Antibody variants against a fibronectin-binding protein

The starting design is an antibody Fv that sits across several strands and their adjoining loops on a fibronectin-binding protein from Hyphomicrobiales. All structures and binding outcomes here are computed predictions, and none comes from an experiment.

Target sequence: MIRTICAVLALNLAAPALADTLKLASTYDEVGTNADGSKYTGTATVDVISDTTFSIKWKIGSTVYSGFGMRRGDMLAATYQVNGQPGLIIYTVGDGGVLTGNWSIRGENGNGTDRLTPRN

Starting design: VH: QVQLQESGPGLVKPSQTLSLTCSFSGFSISGVRIIAGWIRQPSGKGLEWLAHITYNDKKNYNPSLKSRLTISKDTSKNQVSLKITSVTAADTAVYFCARTRIFQLYFDSWGQGTLVTVSS VL: DIQMTQSTSSLSASVGDRVTITCRASQSIGSALNWYQQKPGKAVKLLIYWASNLYSGVPSRFSGSGSGTDYTLTISSLQQEDFATYFCQQFDELPLTFGQGTKLEIK

The two are predicted to dock like this:
């Protein structure tokens, strides 16, 4: 069965929205790397806004970064700001709801990584 | 080859304003993740964080001295400055400038320090 | 404010000794802790960041451990150049705060 194929005879799919609804944890443990390979840890909190949108806060040391994001399938994309420059992160949802992502900040070369593991 | 060098007056009279400058080489204080800061050490005592500033002028001050501190930067000279008003003998210390970065939050480069004595 | 306590202000040791320096936070800091080395007249050097990560160029005889409120810096086999003062520093909240230091001296 293919959910994107609109062949009348071939499609008796469960509602795509139910199959594609991603359940996000409210809190995560965070580990990440900067483009130079140095490491950081933190926590993240997620507030679901709609079926496809969310807000997220990453706490890394004494600083909290706020983002707005959207979901498409098993991918989450979010924007944030670092010192007034826009940043982007893309996560892929994996087993156990673990989010594995790459981020970049305008004005920097290279990408960082970020891994969010659900608490509980 | 990252280098930080403090410059200060050596001697300041009580009630006057202490002005310090840090010159940076080997990197730009305009880097999007760069945070420059000031830390001091009274003789025989521990280190005290005073203030830090981001490339886009977000400033954080130690609350115990906040009303007396002003941090600023001059990106054209690649310099960061600190002023401390109404000094007393308690402000006698070695003053260090140092660098940290967003998501790293460790001071990976320090100057050698400059001694400032507050004495009539 | 988070208070950082290094209970030992001075420690005597010999070259080749294993040395452990401790640091306690007044509340849990989530491994948001760094270790620094200070020698007179020299720039302060970062040794360990985020409690346990060895900074680039730092000899592997240095290691950090701990979580929550209790943290340690270990030097597995002390060398002549390691006689210095060692500070912990938390960065879980502002203001950033340091331990008072542990001076490591020749026995």
């Amino acid at each position: 069965m293919i959910r994107t194929i609109c062949a009348v005879l071939a499609l008796n799919l469960a509602a795509p929205a139910l199959a594609d609804t991603l359940k996000l944890a409210s809190t995560y443990d965070e580990v990440g790397t900067n483009a130079d390979g140095s490491k950081y840890t933190g926590t993240a909190t997620v507030d679901v806004i709609s079926d496809t949108t969310f807000s997220i806060k990453w706490k890394i040391g004494s600083t909290v970064y706020s983002g707005f994001g959207m979901r498409r399938g098993d991918m989450l994309a979010a924007t944030y700001q670092v010192n007034g420059q826009p940043g982007l992160i893309i996560y892929t949802v994996g087993d156990g709801g673990v989010l594995t992502g790459n981020w970049s900040i305008r004005g920097e070369n290279g990408n960082g990584t970020d891994r969010l593991t659900p608490r509980n | 080859q990252v280098q930080l060098q403090e410059s200060g007056p050596g001697l300041v009279k009580p009630s006057q304003t202490l002005s310090l400058t840090c010159s940076f080489s080997g990197f730009s204080i305009s880097g999007v993740r760069i945070i420059a800061g000031w830390i001091r050490q009274p003789s025989g005592k521990g280190l005290e964080w005073l203030a830090h500033i981001t490339y886009n002028d977000k400033k954080n001050y130690n609350p115990s001295l906040k009303s007396r501190l002003t941090i600023s930067k001059d990106t054209s000279k690649n310099q960061v400055s600190l002023k401390i008003t109404s000094v007393t003998a308690a402000d006698t210390a070695v003053y260090f400038c140092a660098r940290t970065r967003i998501f790293q939050l460790y001071f990976d480069s320090w100057g050698q320090g400059t001694l400032v004595t507050v004495s009539s | 404010d988070i208070q950082m306590t290094q209970s030992t202000s001075s420690l005597s040791a010999s070259v080749g000794d294993r040395v452990t320096i401790t640091c306690r936070a007044s509340q849990s800091i989530g491994s948001a802790l760094n270790w620094y080395q200070q020698k007179p007249g020299k720039a302060v050097k970062l040794l360990i960041y985020w409690a346990s990560n060895l900074y680039s160029g730092v000899p592997s005889r240095f290691s950090g451990s701990g979580s929550g409120t209790d943290y340690t810096l270990t030097i597995s086999s002390l060398q002549q150049e390691d006689f210095a003062t060692y500070f912990c520093q938390q960065f879980d909240e502002l203001p950033l705060t340091f331990g008072q230091g542990t001076k490591l001296e020749i026995k």

Numbering runs sequentially along each chain. In CDR-H3, heavy Ile102, Phe103 and Leu105 lie against a largely hydrophobic surface that includes target Tyr40, Ile60, Tyr65, Val82 and Trp103, while heavy Arg101 and Gln104 reach target Asp36. CDR-H1 and CDR-H2 gather around target Asn83, and heavy Arg33 pairs with target Glu108. The light chain covers target Lys39 to Thr41 and Lys59 to Ser62. This design is the initial running best.

Light Tyr49Glu is predicted to destabilize the complex. The tyrosine, a framework residue, rests against target Lys39. A glutamate could in principle pair with that lysine, but the variant cannot be placed reliably on the target. The broad face of the ring may be worth more here than a complementary charge.

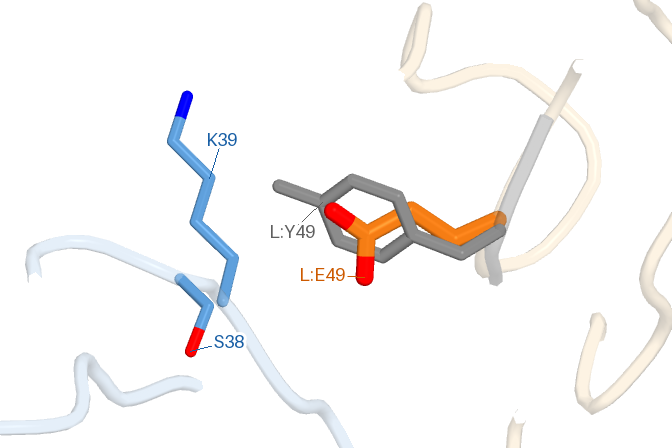
Light Tyr49Glu beside target Ser38 and Lys39, with the old side chain in gray, the new one in orange and target residues in blue. These views use one predicted model apiece and draw its polar contacts as dashes; the description keeps to bonds found in a majority of the models.

Heavy Gln104Lys, made on the starting design, is also predicted to destabilize the complex. This CDR-H3 glutamine hydrogen bonds to target Asp36 and Ser38. Lysine offers a positive charge in place of the amide, but with no dependable pose its contacts in this background are unknown. The starting design stays.

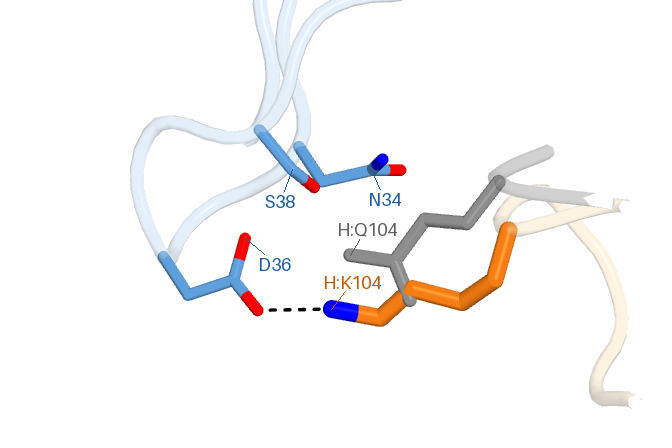
Heavy Gln104Lys with target Asn34, Asp36 and Ser38.

For heavy Asn56Arg/light Phe91Asn, the prediction is a strongly destabilized complex. Heavy Asn56 in CDR-H2 touches target Asn83 and hydrogen bonds to its backbone. Light Phe91 in CDR-L3 lies over target Gly61 and shares a backbone hydrogen bond with target Ser62. The variant has no trustworthy pose, and the loss could stem from the bulky arginine, the missing ring or both.

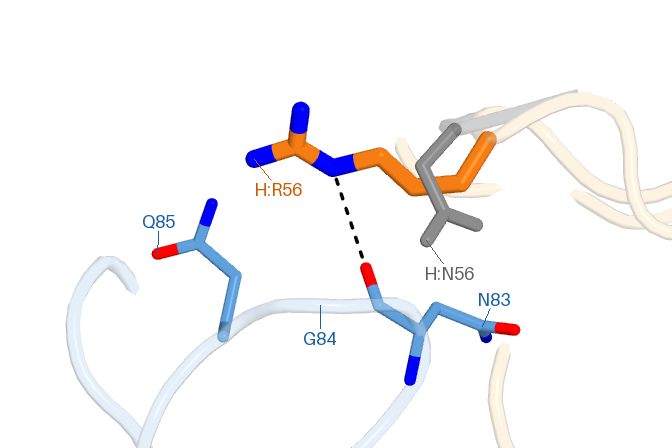
Heavy Asn56Arg near target Asn83, Gly84 and Gln85.

Heavy Tyr55Ser/light Ser31Thr is predicted to stabilize the complex greatly and becomes the running best. In CDR-H2, the tyrosine leans on target Asn83 and Gln85 and hydrogen bonds to the latter, whereas the small serine bonds to Asn83. In CDR-L1, light Ser31 has no steady partner, but threonine finds a hydrogen bond to target Thr41.

Elsewhere, light Tyr49 gains contact with target Ser38, heavy Asn56 loses its bond to the target Asn83 backbone, and heavy Leu105 leaves target Gly61. Two well-placed hydroxyls plausibly outweigh these losses, though neither mutation can be credited alone.

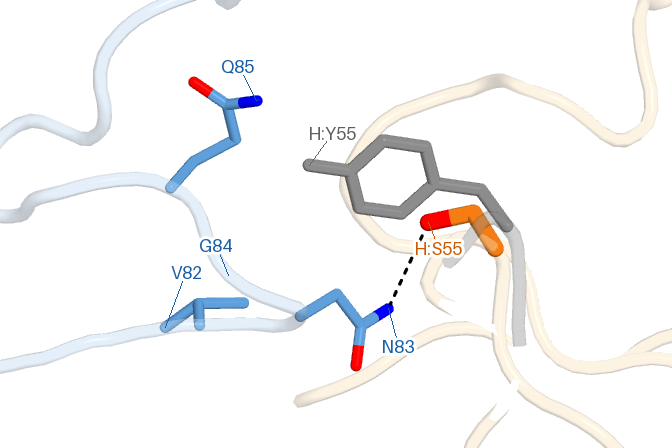
Heavy Tyr55Ser alongside target Val82, Asn83, Gly84 and Gln85.

Heavy Asn56Ile leaves predicted stability about unchanged and is not kept. Isoleucine rests on target Asn83 as the asparagine does. The running best already lacks the hydrogen bond from this position, which may be why the amide is dispensable.

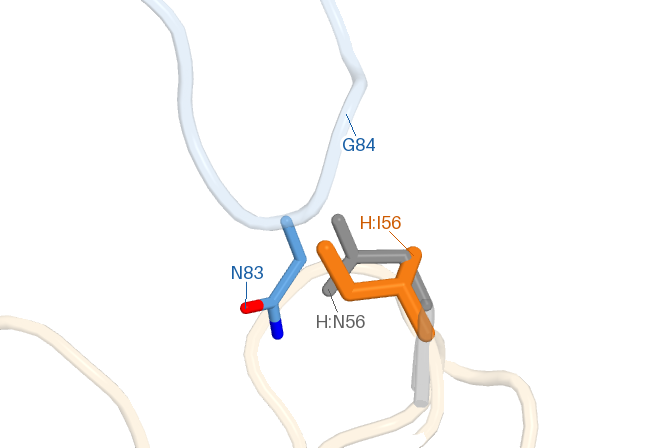
Heavy Asn56Ile next to target Asn83 and Gly84.

Light Tyr49Lys is predicted to destabilize the complex severely. The tyrosine lies against target Ser38, which the lysine only grazes, and heavy Arg33 loses a contact with target Ile105. Repulsion from target Lys39 could contribute, but since both charges fare poorly at this position, loss of the ring's packing is the simpler inference.

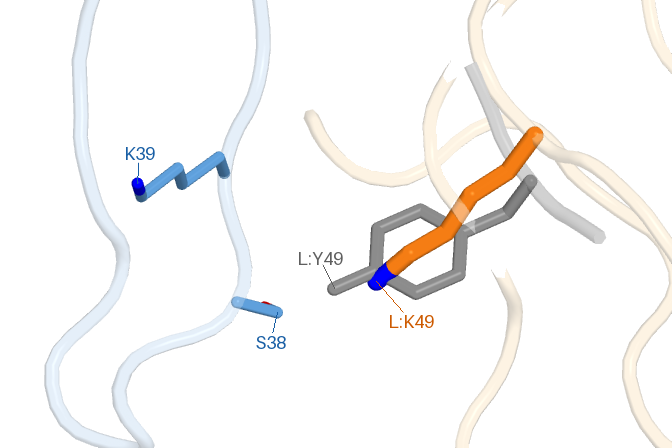
Light Tyr49Lys with target Ser38 and Lys39.

A large destabilization is also predicted for light Trp50Arg. This CDR-L2 tryptophan spans target Tyr40, Thr41 and Ile60, bridging two stretches of the target chain. No reliable arrangement emerges with arginine. A flexible, charged side chain is probably a poor substitute for a rigid indole on this partly nonpolar surface.

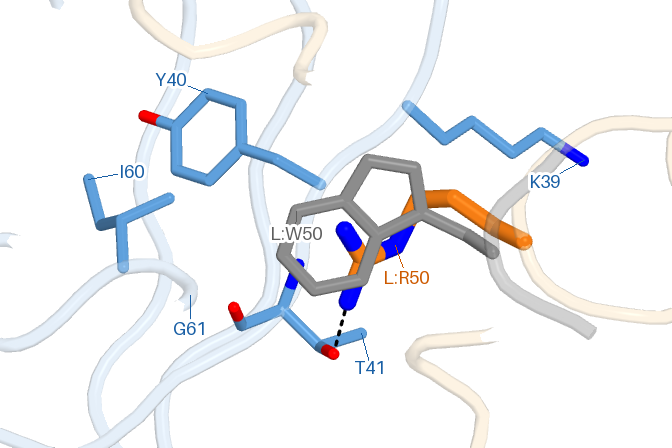
Light Trp50Arg among target Lys39, Tyr40, Thr41, Ile60 and Gly61.

Heavy Gln104Lys, now made alongside heavy Ser55 and light Thr31, is predicted to stabilize the complex and is carried forward. The glutamine's hydrogen bonds to target Asp36 and Ser38 give way to a salt bridge with Asp36 and packing against target Asn34. The backbone of heavy Ile34 also gains a hydrogen bond to target Asn83.

The same mutation is unfavorable in the starting design, so its value depends on the pair of mutations adopted since. Perhaps they seat the antibody in a way that lets the lysine reach the acid, although the contacts do not establish this.

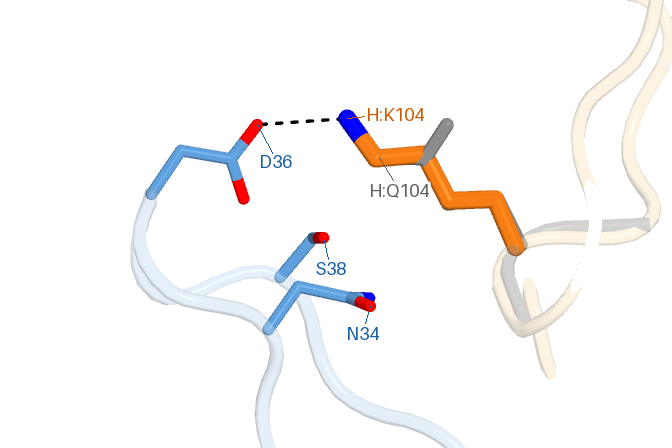
Heavy Gln104Lys beside target Asn34, Asp36 and Ser38.

Heavy Phe103Tyr/light Asp92Leu is predicted to destabilize the complex by a wide margin. Heavy Phe103 nestles among target Ile60, Tyr65, Val82 and Trp103, with its backbone bonded to target Asn34. Light Asp92 in CDR-L3 holds target Lys59 through a salt bridge and a backbone hydrogen bond. The variant's placement is uncertain. Burying a hydroxyl in a hydrophobic pocket and removing a charge pair could each be costly, and their effects cannot be separated here.

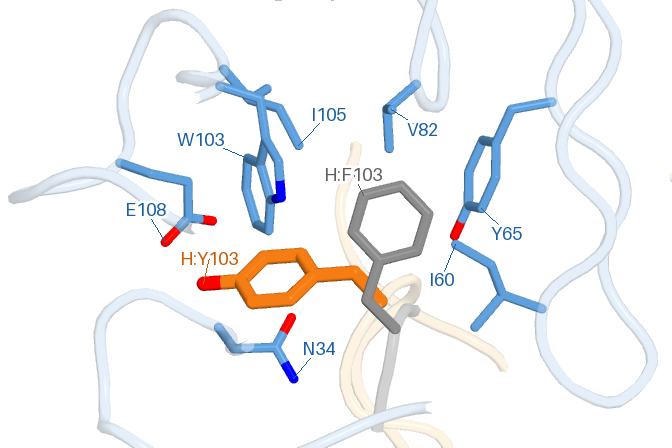
Heavy Phe103Tyr amid target Ile60, Tyr65, Val82 and Trp103.

With light Phe91Gly, the complex is predicted to be much less stable. Glycine removes the ring that covers target Gly61, and no convincing pose remains. A target glycine leaves its backbone exposed for a flat ring to lie on, so that packing likely matters. Added flexibility may also loosen the backbone bond to target Ser62.

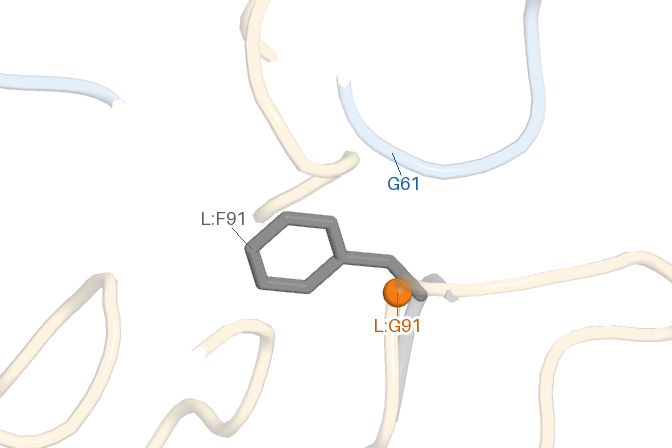
Light Phe91Gly, laid onto the earlier design's pose, with target Gly61.

Heavy Arg33Leu is predicted to destabilize the complex sharply. The CDR-H1 arginine hydrogen bonds to target Asn34, lies along target Val82, Ile105 and Glu108, and forms a salt bridge with that glutamate. Leucine keeps only the packing against Glu108. Heavy Phe103 picks up target Ile105 but loses its backbone bond to target Asn34, and heavy Ile34 and Ser55 lose their bonds to target Asn83. The arginine thus appears to support its neighbors' contacts as well as its own.

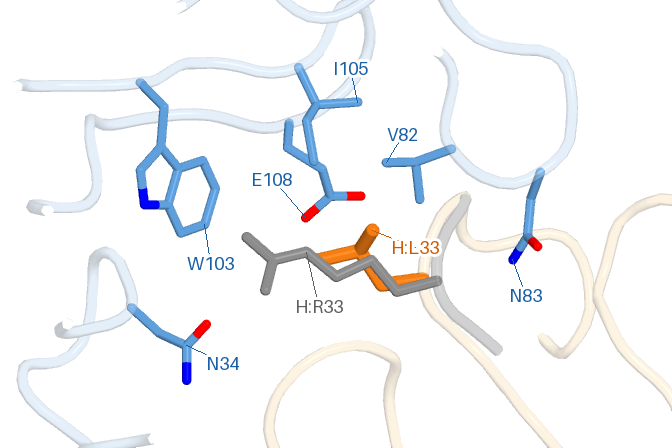
Heavy Arg33Leu with target Asn34, Val82, Ile105 and Glu108.

Light Leu96Trp is predicted to stabilize the complex and joins the running best. The leucine in CDR-L3 makes no lasting contact with the target, while tryptophan both presses against target Ser62 and hydrogen bonds to it. Light Leu94 gives up its own contact with that serine. The indole's longer reach and ring NH seem to suit a small polar residue better than aliphatic packing alone.

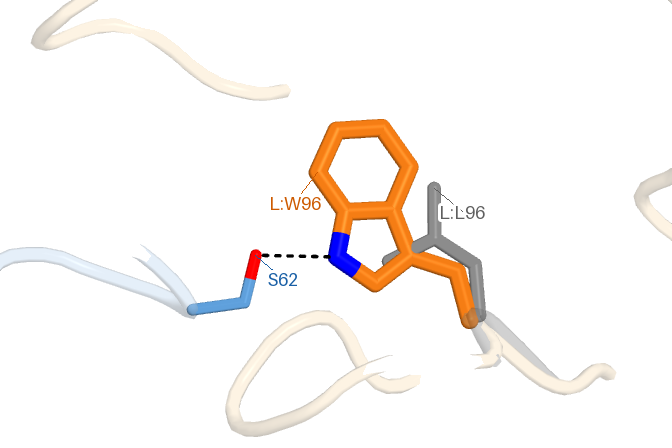
Light Leu96Trp next to target Ser62.

Heavy Phe103Gly brings a large predicted destabilization. Where the ring fills the space among target Ile60, Tyr65, Val82 and Trp103, glycine merely brushes target Asn34, Tyr40, Ile60 and Tyr65. The antibody shifts, with heavy Val32 coming away from target Glu108 and heavy Arg33 from target Val82 and Ile105. This suggests that the ring anchors the wider interface.

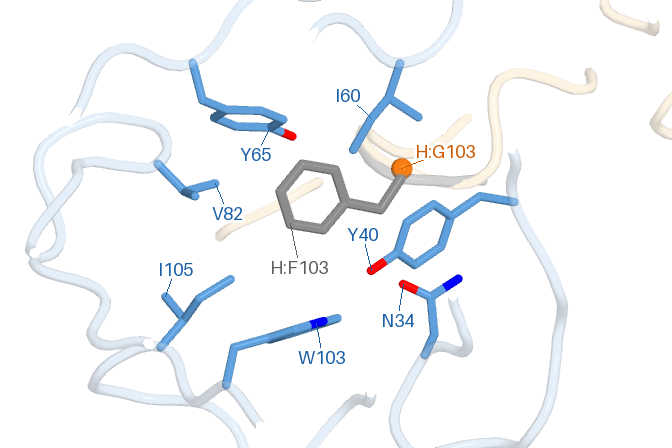
Heavy Phe103Gly among target Asn34, Tyr40, Ile60, Tyr65, Val82 and Trp103.

Heavy Ser55Asp/Phe103Ile is likewise predicted to destabilize the complex greatly. Aspartate puts a charge where the serine bonds to target Asn83, and isoleucine puts a shorter, branched group in place of the ring in the hydrophobic pocket. No pose is firm enough to show new contacts. Either mutation could be responsible, so this variant does not settle whether isoleucine alone would be tolerated.

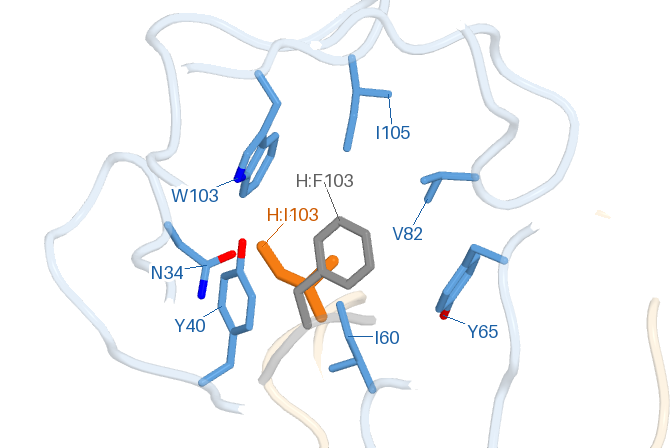
Heavy Phe103Ile, laid onto the earlier design's pose, with target Ile60, Tyr65, Val82 and Trp103.

The prediction for heavy Phe103Asn is again a strongly destabilized complex. Asparagine touches target Tyr65 and hydrogen bonds to it, but lacks the ring's contacts with target Ile60, Val82 and Trp103 and the backbone bond to target Asn34. Heavy Arg33 also slips off target Val82 and Ile105, and heavy Ile34 loses its bond to target Asn83. A new polar contact apparently cannot pay for an underfilled hydrophobic pocket.

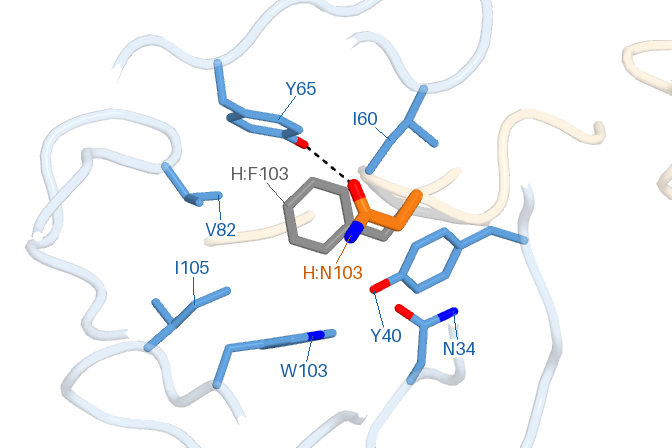
Heavy Phe103Asn with target Asn34, Ile60, Tyr65, Val82 and Trp103.

Heavy Val32Leu is predicted neither to stabilize nor to destabilize the complex appreciably, so valine stays. Both residues, in CDR-H1, bond through their backbone to target Asn83 and touch target Gln85 and Glu108. Leucine also reaches target Ile105, and heavy Arg33 trades target Val82 for target Trp103. However, the heavy Ile34 bond and heavy Thr54 packing at target Asn83 disappear, so gains and losses seem to cancel.

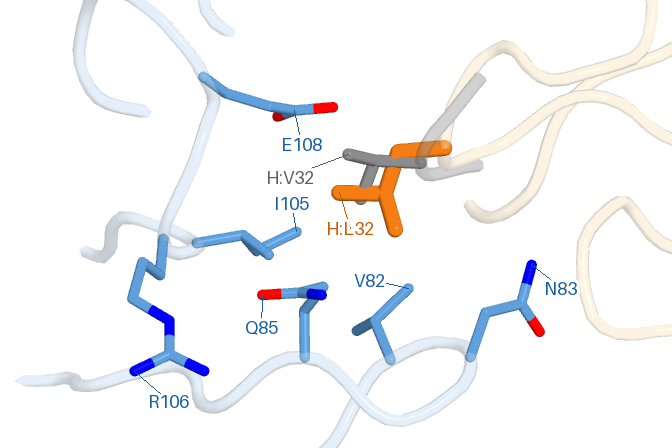
Heavy Val32Leu near target Asn83, Gln85, Ile105 and Glu108.

Heavy Arg33Leu/Lys104His is predicted to destabilize the complex and is set aside. Leucine again retains only packing against target Glu108, and the hydrogen bonds from heavy Ile34, Ser55 and Phe103 are again lost. Histidine stays against target Asn34 and replaces the salt bridge with hydrogen bonds to target Asp36 and Ser38. Heavy Tyr106 gains a bond to target Ser38, and heavy Phe103 reaches target Ile105. The penalty is smaller than for heavy Arg33Leu alone, but the background now includes light Trp96, so the difference cannot be assigned to histidine.

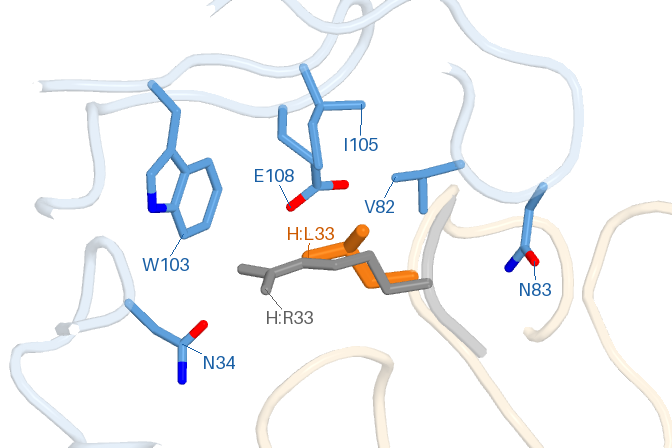
Heavy Arg33Leu beside target Asn34, Val82, Asn83, Ile105 and Glu108.

The best design overall carries heavy Tyr55Ser/Gln104Lys and light Ser31Thr/Leu96Trp. It is predicted to form a far more stable complex than the starting design, and its interface is modelled with confidence.

Final design: VH: QVQLQESGPGLVKPSQTLSLTCSFSGFSISGVRIIAGWIRQPSGKGLEWLAHITSNDKKNYNPSLKSRLTISKDTSKNQVSLKITSVTAADTAVYFCARTRIFKLYFDSWGQGTLVTVSS VL: DIQMTQSTSSLSASVGDRVTITCRASQSIGTALNWYQQKPGKAVKLLIYWASNLYSGVPSRFSGSGSGTDYTLTISSLQQEDFATYFCQQFDELPWTFGQGTKLEIK

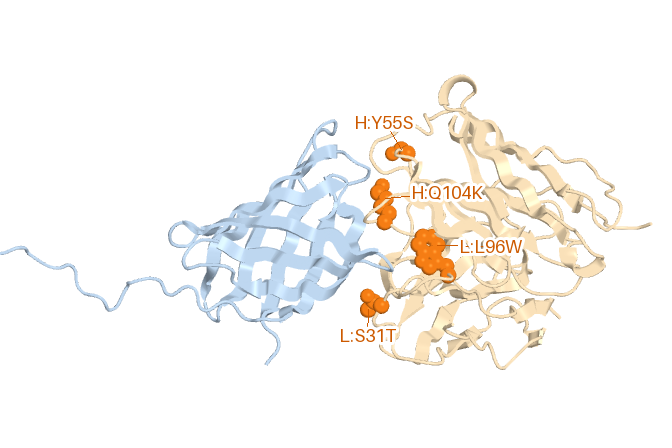
The whole final complex, with the target in pale blue, the binder in pale orange and side chains that differ from the start as orange spheres.

Against this target, the predictions favor an interface built on aromatic packing. Heavy Phe103 fills the pocket formed by target Ile60, Tyr65, Val82 and Trp103. Light Tyr49 covers target Ser38 and Lys39, light Trp50 spans target Tyr40, Thr41 and Ile60, and light Phe91 lies over target Gly61.

Around these rings, they favor matched polar groups: arginine at heavy 33 for target Glu108 and Asn34, and tryptophan at light 96 for target Ser62. Serine at heavy 55 and threonine at light 31 are favored as a pair, bonding to target Asn83 and Thr41. With that pair present, lysine at heavy 104 suits target Asp36. Light Asp92 complements target Lys59, though its contribution is not tested alone.

Heavy 32 accepts leucine and heavy 56 accepts isoleucine with little predicted effect. The changes to avoid, by these predictions, are a charge at light 49, arginine at light 50, glycine at light 91, leucine in place of heavy Arg33, and a small or polar replacement for heavy Phe103.